Side-chain swaps in an antibody Fv modelled against a bacterial thioredoxin

The target was a bacterial thioredoxin, a member of a family of thiol-disulfide exchange proteins. The site comprised the region around its paired cysteines, the helix that follows them, and neighbouring strands and loops.

Target sequence: MLFSVAIPGTGKTGTTEIVPDIPAKNTVTMVDLGAKTCIPCKLMAPILEELEKEYKGRAAVIFIDVWENRDMSKAFRVVTIPTQIFYNKQGQEVYRHIGFFDKDSIKEKLDALIAE

Starting Fv: VH: QVQLVQSGAEVKKPGASVKVSCKASGYSFTNDVMHWVRQAPGQGLEWMGYIIPGQGYTKYAQNFQDRVTMTRDTSISTAYMELSRLRSDDTAVYYCARQVNPETEGGGLTYWGQGTTVTVSS VL: DIVMSQSPSSLSASVGDRVTITCKSSQSLFSSIYNENYLAWYQQKPGKSPKLLIYWADKLQSGVPDRFSGSGSGTDFTLTISSLQPEDFATYYCQQEYIPYTFGQGTKLEIK

Predicted structure:
Amino acid sequence: MLFSVAIPGTGKTGTTEIVPDIPAKNTVTMVDLGAKTCIPCKLMAPILEELEKEYKGRAAVIFIDVWENRDMSKAFRVVTIPTQIFYNKQGQEVYRHIGFFDKDSIKEKLDALIAE
Amino acid sequence: QVQLVQSGAEVKKPGASVKVSCKASGYSFTNDVMHWVRQAPGQGLEWMGYIIPGQGYTKYAQNFQDRVTMTRDTSISTAYMELSRLRSDDTAVYYCARQVNPETEGGGLTYWGQGTTVTVSS
Amino acid sequence: DIVMSQSPSSLSASVGDRVTITCKSSQSLFSSIYNENYLAWYQQKPGKSPKLLIYWADKLQSGVPDRFSGSGSGTDFTLTISSLQPEDFATYYCQQEYIPYTFGQGTKLEIK
């Protein structure tokens, strides 16, 4: 399965255009871009599964496999994986982190954005 | 091509500390995860923790949390595991191990050091 | 922690035999993120480091003979050696790759 999507949307894109439904409307969103050939990305997967469950209804936690969606790297301007991109409730990118990002650090970012 | 070479055998007394080194070559040291695994004589494999060398982030198994420190020196591509307050049941072979892209596509511990025997006796 | 149970603990077999070793986890090892099972198999000979045989439950590591294969999903996994060779007498471990890593207790494969 290529995508883990926590938010309802119109679908996924295979083009250079902005991915529909990412970021989610009126919802704090984190997108993790990764691939199974990426060792630190493999450590991220359980964290994403846990966070998706913990933040259901409060924030969107979305995974995108960059090799299954090659246009995604261009659309998000990502050259290194894993990368986590954070969007506020208005859909604006406010932060990105490159590399492995531990669960507690991600929760801190999400909680701050939710409280805004 | 990928090689992990560990420091030599150690004999220690109870209460001492040991620091085992693991020198990596043949790949980018900072882009992957280094694990430490030990094996007591006649026993199975026991995971101790990992370090992400590029970030310095560590995660330790619970039963080692208060006695283990994992570090690295990226300038010489070397990881370290230090175990303090040694007991006789810490006698084991200590391994460093890791995956490398693209050999396993992110799965399994592909490369293991040769092991470092640590003997703890009075 | 995820408990890994291997069966059998030891096994006697002859060169040419087909051997099956099983591994059961206390929780599912399937990742919906990558659509793969977080399970690996290792071979270890006395005095040597473990050697990776199988990763993601069913992928054969480069350089490992194709008489080795892995199967299973979720909580039940199998390592198969289709025709034993003299160099295959060793101890075999399964390992789950959620953190913290845990290994099965090992299966010692001995010559009959």

Antibody residues are marked HC (heavy chain) or LC (light chain) and numbered sequentially along each chain; unmarked residues belong to the target. All structures and outcomes here were computed, and none was verified by experiment.

1. The first step combined HC D32M, HC E105W, LC W56D and LC Y98K, and predicted binding was far weaker than for the starting design. Originally, HC D32 lay against target I39, HC E105 against T37, LC W56 against K36 and K42, and LC Y98 against P46. The variant could not be placed reliably. Trading two aromatic contacts for charged groups may have contributed, but no swap was tested alone.

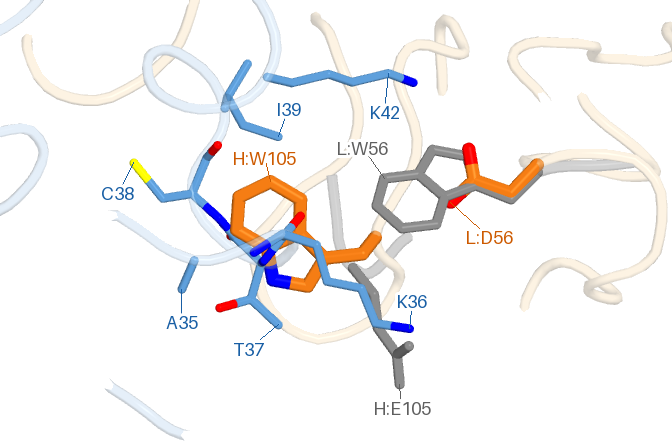
HC E105W and LC W56D, laid onto the earlier pose near target K36, T37 and K42, with old side chains gray, new ones orange and target residues blue. Each close-up shows one of several predicted models, with close polar atoms joined by dashes; the discussion ignores those that don't recur across predictions.

2. Together, HC N31M and LC Y34D were predicted to be severely damaging. HC N31 had only grazed target P40, whereas LC Y34 had nestled among A35, K36, C41, A45 and F63, hydrogen bonding to the backbone of A35 and C41. No dependable pose emerged, although a short, charged aspartate seemed a poor match for this largely nonpolar pocket.

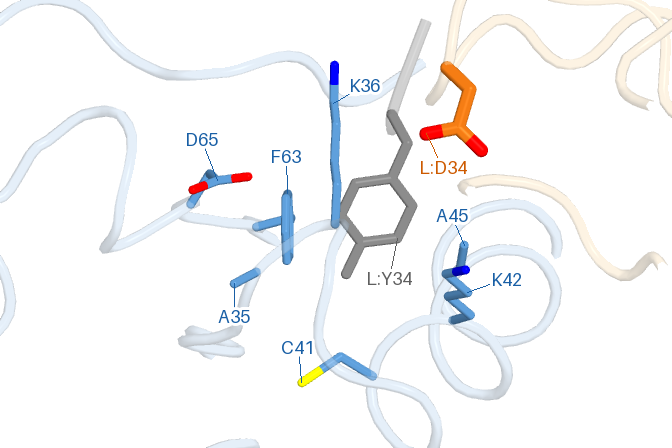
LC Y34D beside target A35, K36, C41, A45 and F63.

3. Pairing LC Y34D with HC Y50L was predicted to weaken binding. LC D34 made no lasting contact, and HC L50 scarcely reached target L43, on which the tyrosine had rested. The antibody shifted: LC I33 left L48 and F63, and LC E36 lost its salt bridge to K36. New contacts from HC V33 to P40 and from the HC T104 backbone to K42 apparently did not compensate.

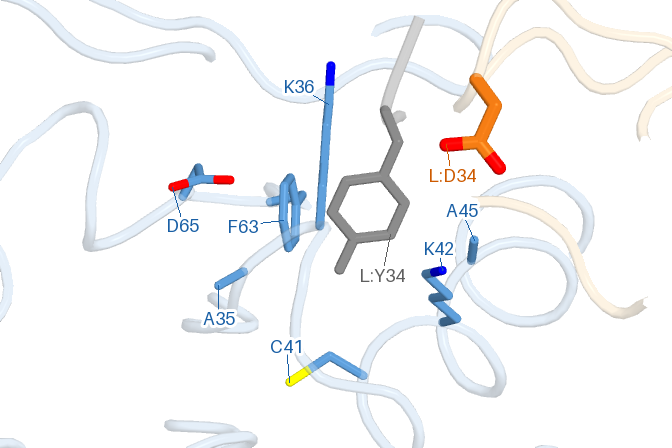
LC Y34D with target A35, C41, K42 and F63.

4. With HC D32Y and LC Y98W, predicted binding was much weaker. The original residues had touched target I39 and P46, respectively. Both replacements were larger and might have crowded the interface, but the pose was too uncertain to show this.

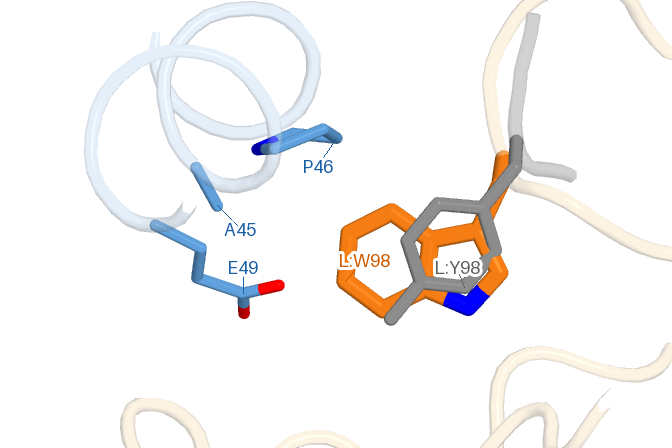
LC Y98W, laid onto the earlier pose beside target A45, P46 and E49.

5. The combination of HC D32G, HC Y50N, HC N101H and LC Y34L was predicted to be harmful, leaving the starting design as the current lead. HC G32 and HC N50 made only glancing contact with target I39 and L43, and HC H101 lost the asparagine's hydrogen bond to the T37 backbone. LC L34 still reached K36, A45 and F63, but not A35 or C41. Any of these losses could have mattered.

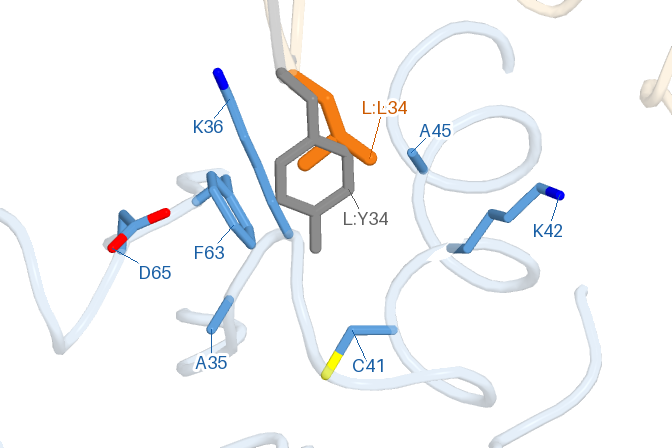
LC Y34L among target A35, K36, C41, A45 and F63.

6. HC G106I with LC Y34F was predicted to strengthen binding, and this variant became the current lead. HC I106 exchanged the glycine's backbone hydrogen bond to target K42 for packing against T37, C38, I39 and K42. LC F34 kept the ring's contacts without the hydroxyl's hydrogen bonds, while LC W56 drew away from K36. Added nonpolar contact plausibly explained the gain, and the hydroxyl appeared dispensable.

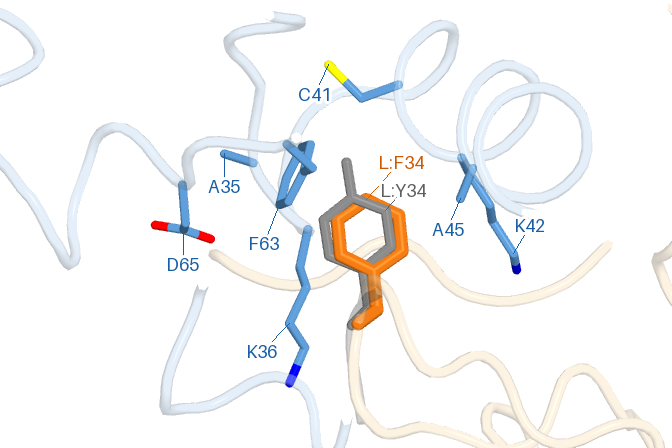
LC Y34F facing target A35, K36, C41, A45 and F63.

7. This step introduced HC D32M, HC Y57K, LC W56N and LC Y98E, which were predicted to be highly damaging. In the current lead, HC D32 touched target I39, HC Y57 covered F100 and D102, LC W56 met K42, and LC Y98 rested on P46 while hydrogen bonding to E49. The variant had no trustworthy pose. Replacing three aromatic residues with polar or charged ones probably removed useful packing surface.

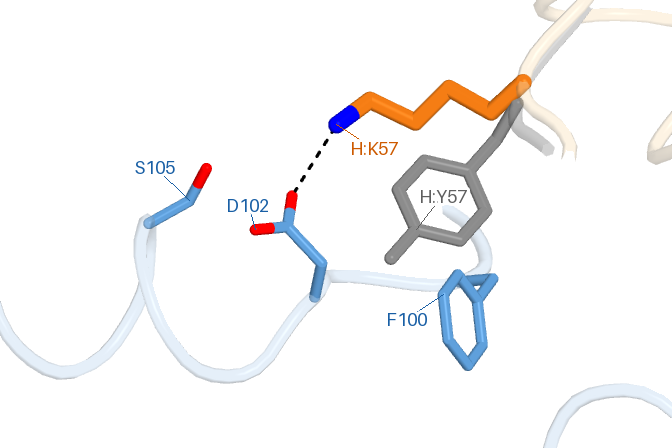
HC Y57K near target F100, D102 and S105.

8. After HC Q99L and LC F34I, predicted binding was far weaker. HC L99 kept the contact with target I39 and added K42, which LC W56 no longer touched. LC I34 retained only K36 and A45, losing A35, C41 and F63. The branched side chain seemed unable to reach as far as the ring, although removing the polar HC Q99 may also have been costly.

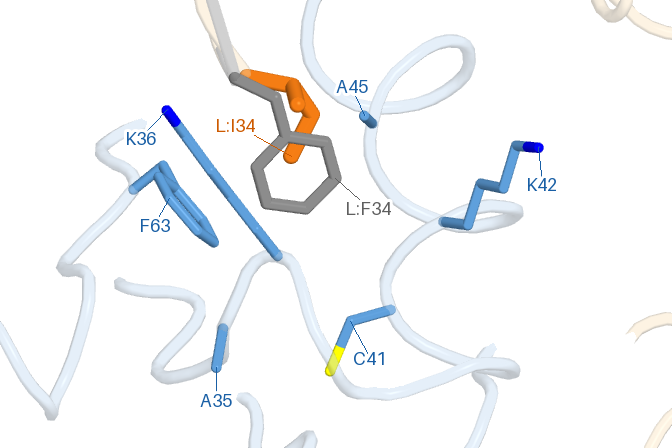
LC F34I alongside target A35, K36, C41, A45 and F63.

9. The swaps HC I106A and LC P100G were predicted to be advantageous and were carried forward. HC A106 gave up target T37 and C38, stayed against I39 and K42, and restored the backbone hydrogen bond to K42. LC position 100 made no stable contact either way, so any effect probably came through loop shape. The LC I33 backbone gained a hydrogen bond to E49, and LC W56 regained K36. Less favorably, LC I99 left L43, and LC K59 approached the similarly charged K36.

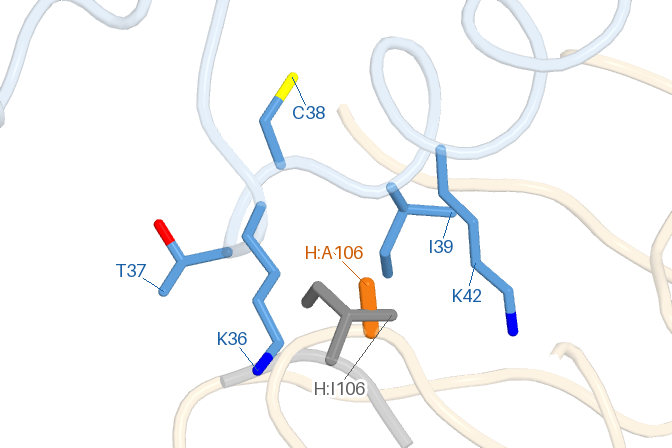
HC I106A next to target T37, C38, I39 and K42.

10. HC Q55N and LC Y38S were jointly predicted to weaken binding. HC Q55 had lain along target G99 and F100 and hydrogen bonded to the F100 backbone; asparagine, one methylene shorter, hardly reached F100. LC S38 lost the tyrosine's packing against K42 and P46 and its bond to the K42 backbone. Side-chain reach appeared to matter, despite new packing elsewhere in the LC.

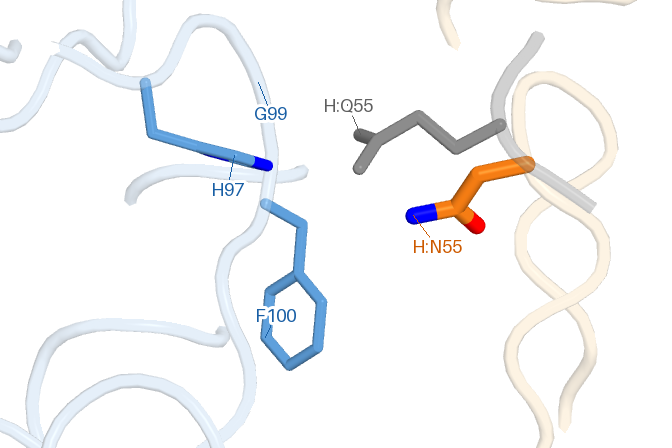
HC Q55N beside target H97, G99 and F100.

11. Combining HC Y57F with LC F34L was predicted to be harmful. HC F57 preserved the contacts with target F100 and D102. LC L34 lost A35 and C41, as in step 5, and LC W56 slipped off K36. This pointed to incomplete filling of the pocket, though a role for the HC Y57 hydroxyl was not excluded.

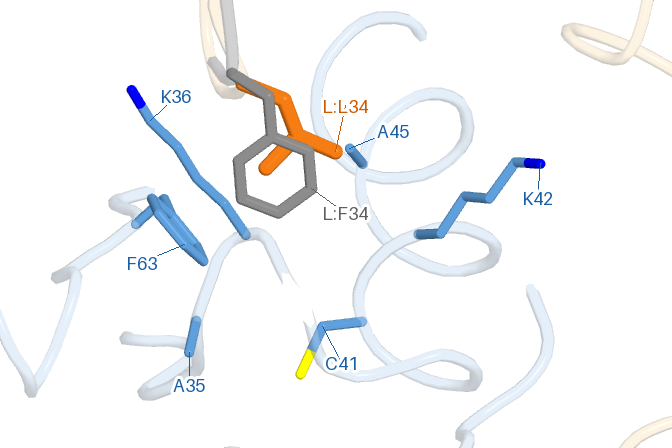
LC F34L with target A35, K36, C41, A45 and F63.

12. With HC A106I, HC T110N, LC S32K and LC Y101F, predicted binding was stronger, and all four entered the current lead. HC I106 touched target T37 and I39 but gave up K42. LC K32 kept a backbone hydrogen bond to E49, LC F101 remained on L43, and HC N110 had no persistent contact. Target K36 lost both a salt bridge with HC E105 and its proximity to LC K59. These contacts did not clearly explain the gain, and the accompanying swaps here and in step 9 prevented a direct comparison of alanine with isoleucine.

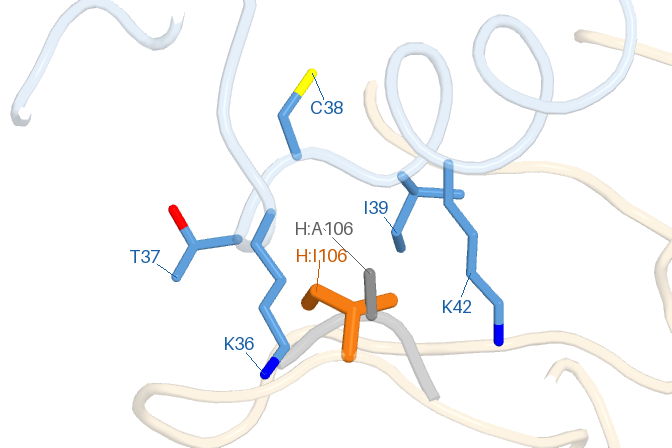
HC A106I near target T37, C38, I39 and K42.

13. The pair HC P53I and LC S31K was predicted to be damaging. HC position 53 had no regular target contact before or after, though losing proline could have altered its loop. LC K31 lost the serine's hydrogen bond to target E49 and formed no salt bridge in return. The LC K32 backbone also released E49, LC I33 left L48, and HC Q55 left G99, while LC Y98 and LC I99 gained contacts on the helix. A compact hydrogen-bonding group seemed to suit this spot better than a long, oppositely charged one.

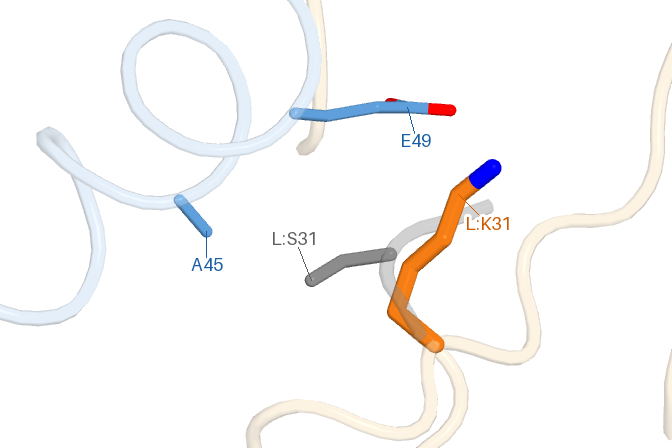
LC S31K beside target A45 and E49.

14. HC N31H, HC I106T, LC S31P and LC F34D were predicted to weaken binding greatly. HC H31 remained marginal at target P40, HC T106 lost T37 and I39, and LC P31 lost the hydrogen bond to E49, which LC I33 also released. LC D34 formed a salt bridge with K42 and a backbone hydrogen bond with K36 but abandoned A35, C41, A45 and F63. The new polar contacts apparently could not offset the combined losses.

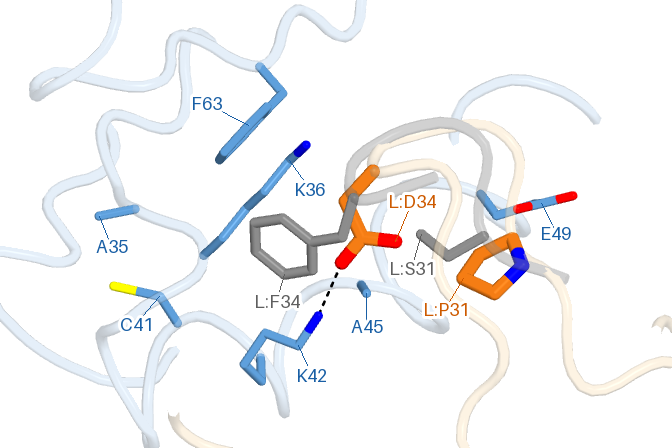
LC F34D and LC S31P with target K36, K42, A45, E49 and F63.

The best design came from step 12. It carried HC G106I, HC T110N, LC S32K, LC Y34F, LC P100G and LC Y101F. Its interface was modelled with confidence, and its predicted binding was far stronger than at the start.

Final Fv: VH: QVQLVQSGAEVKKPGASVKVSCKASGYSFTNDVMHWVRQAPGQGLEWMGYIIPGQGYTKYAQNFQDRVTMTRDTSISTAYMELSRLRSDDTAVYYCARQVNPETEIGGLNYWGQGTTVTVSS VL: DIVMSQSPSSLSASVGDRVTITCKSSQSLFSKIFNENYLAWYQQKPGKSPKLLIYWADKLQSGVPDRFSGSGSGTDFTLTISSLQPEDFATYYCQQEYIGFTFGQGTKLEIK

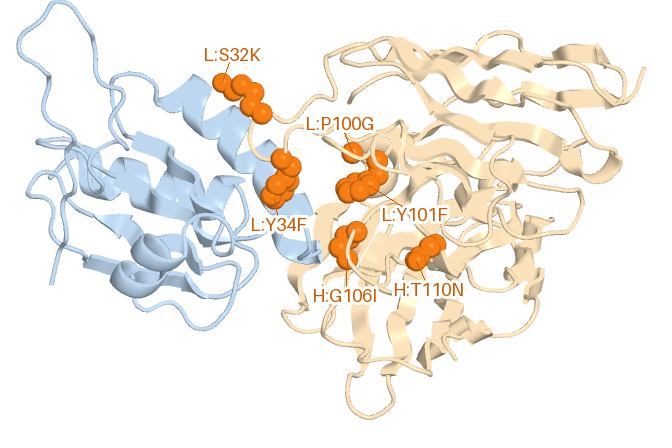
The final complex, with the target pale blue, the antibody pale orange and side chains that differ from the start as orange spheres.

The predictions favored an aromatic ring at LC position 34, filling the pocket formed by target A35, K36, C41, A45 and F63, with LC I33 packed alongside. They also favored a nonpolar side chain, alanine or isoleucine, at HC position 106 against I39. The best design retained aromatic residues at LC positions 38, 56 and 98 and HC positions 50 and 57, covering K42, L43, P46 and F100. Its polar contacts included the small LC S31 at E49, the longer HC Q55 at the F100 backbone, and the acidic LC E36 and LC E97 at K36 and K42. Because swaps always came in groups, individual preferences remained inferences. Within that limit, the predictions argued against aliphatic or acidic residues at LC position 34, lysine or proline at LC position 31, shortening side chains that reached the target backbone, and replacing interface rings with small or charged groups.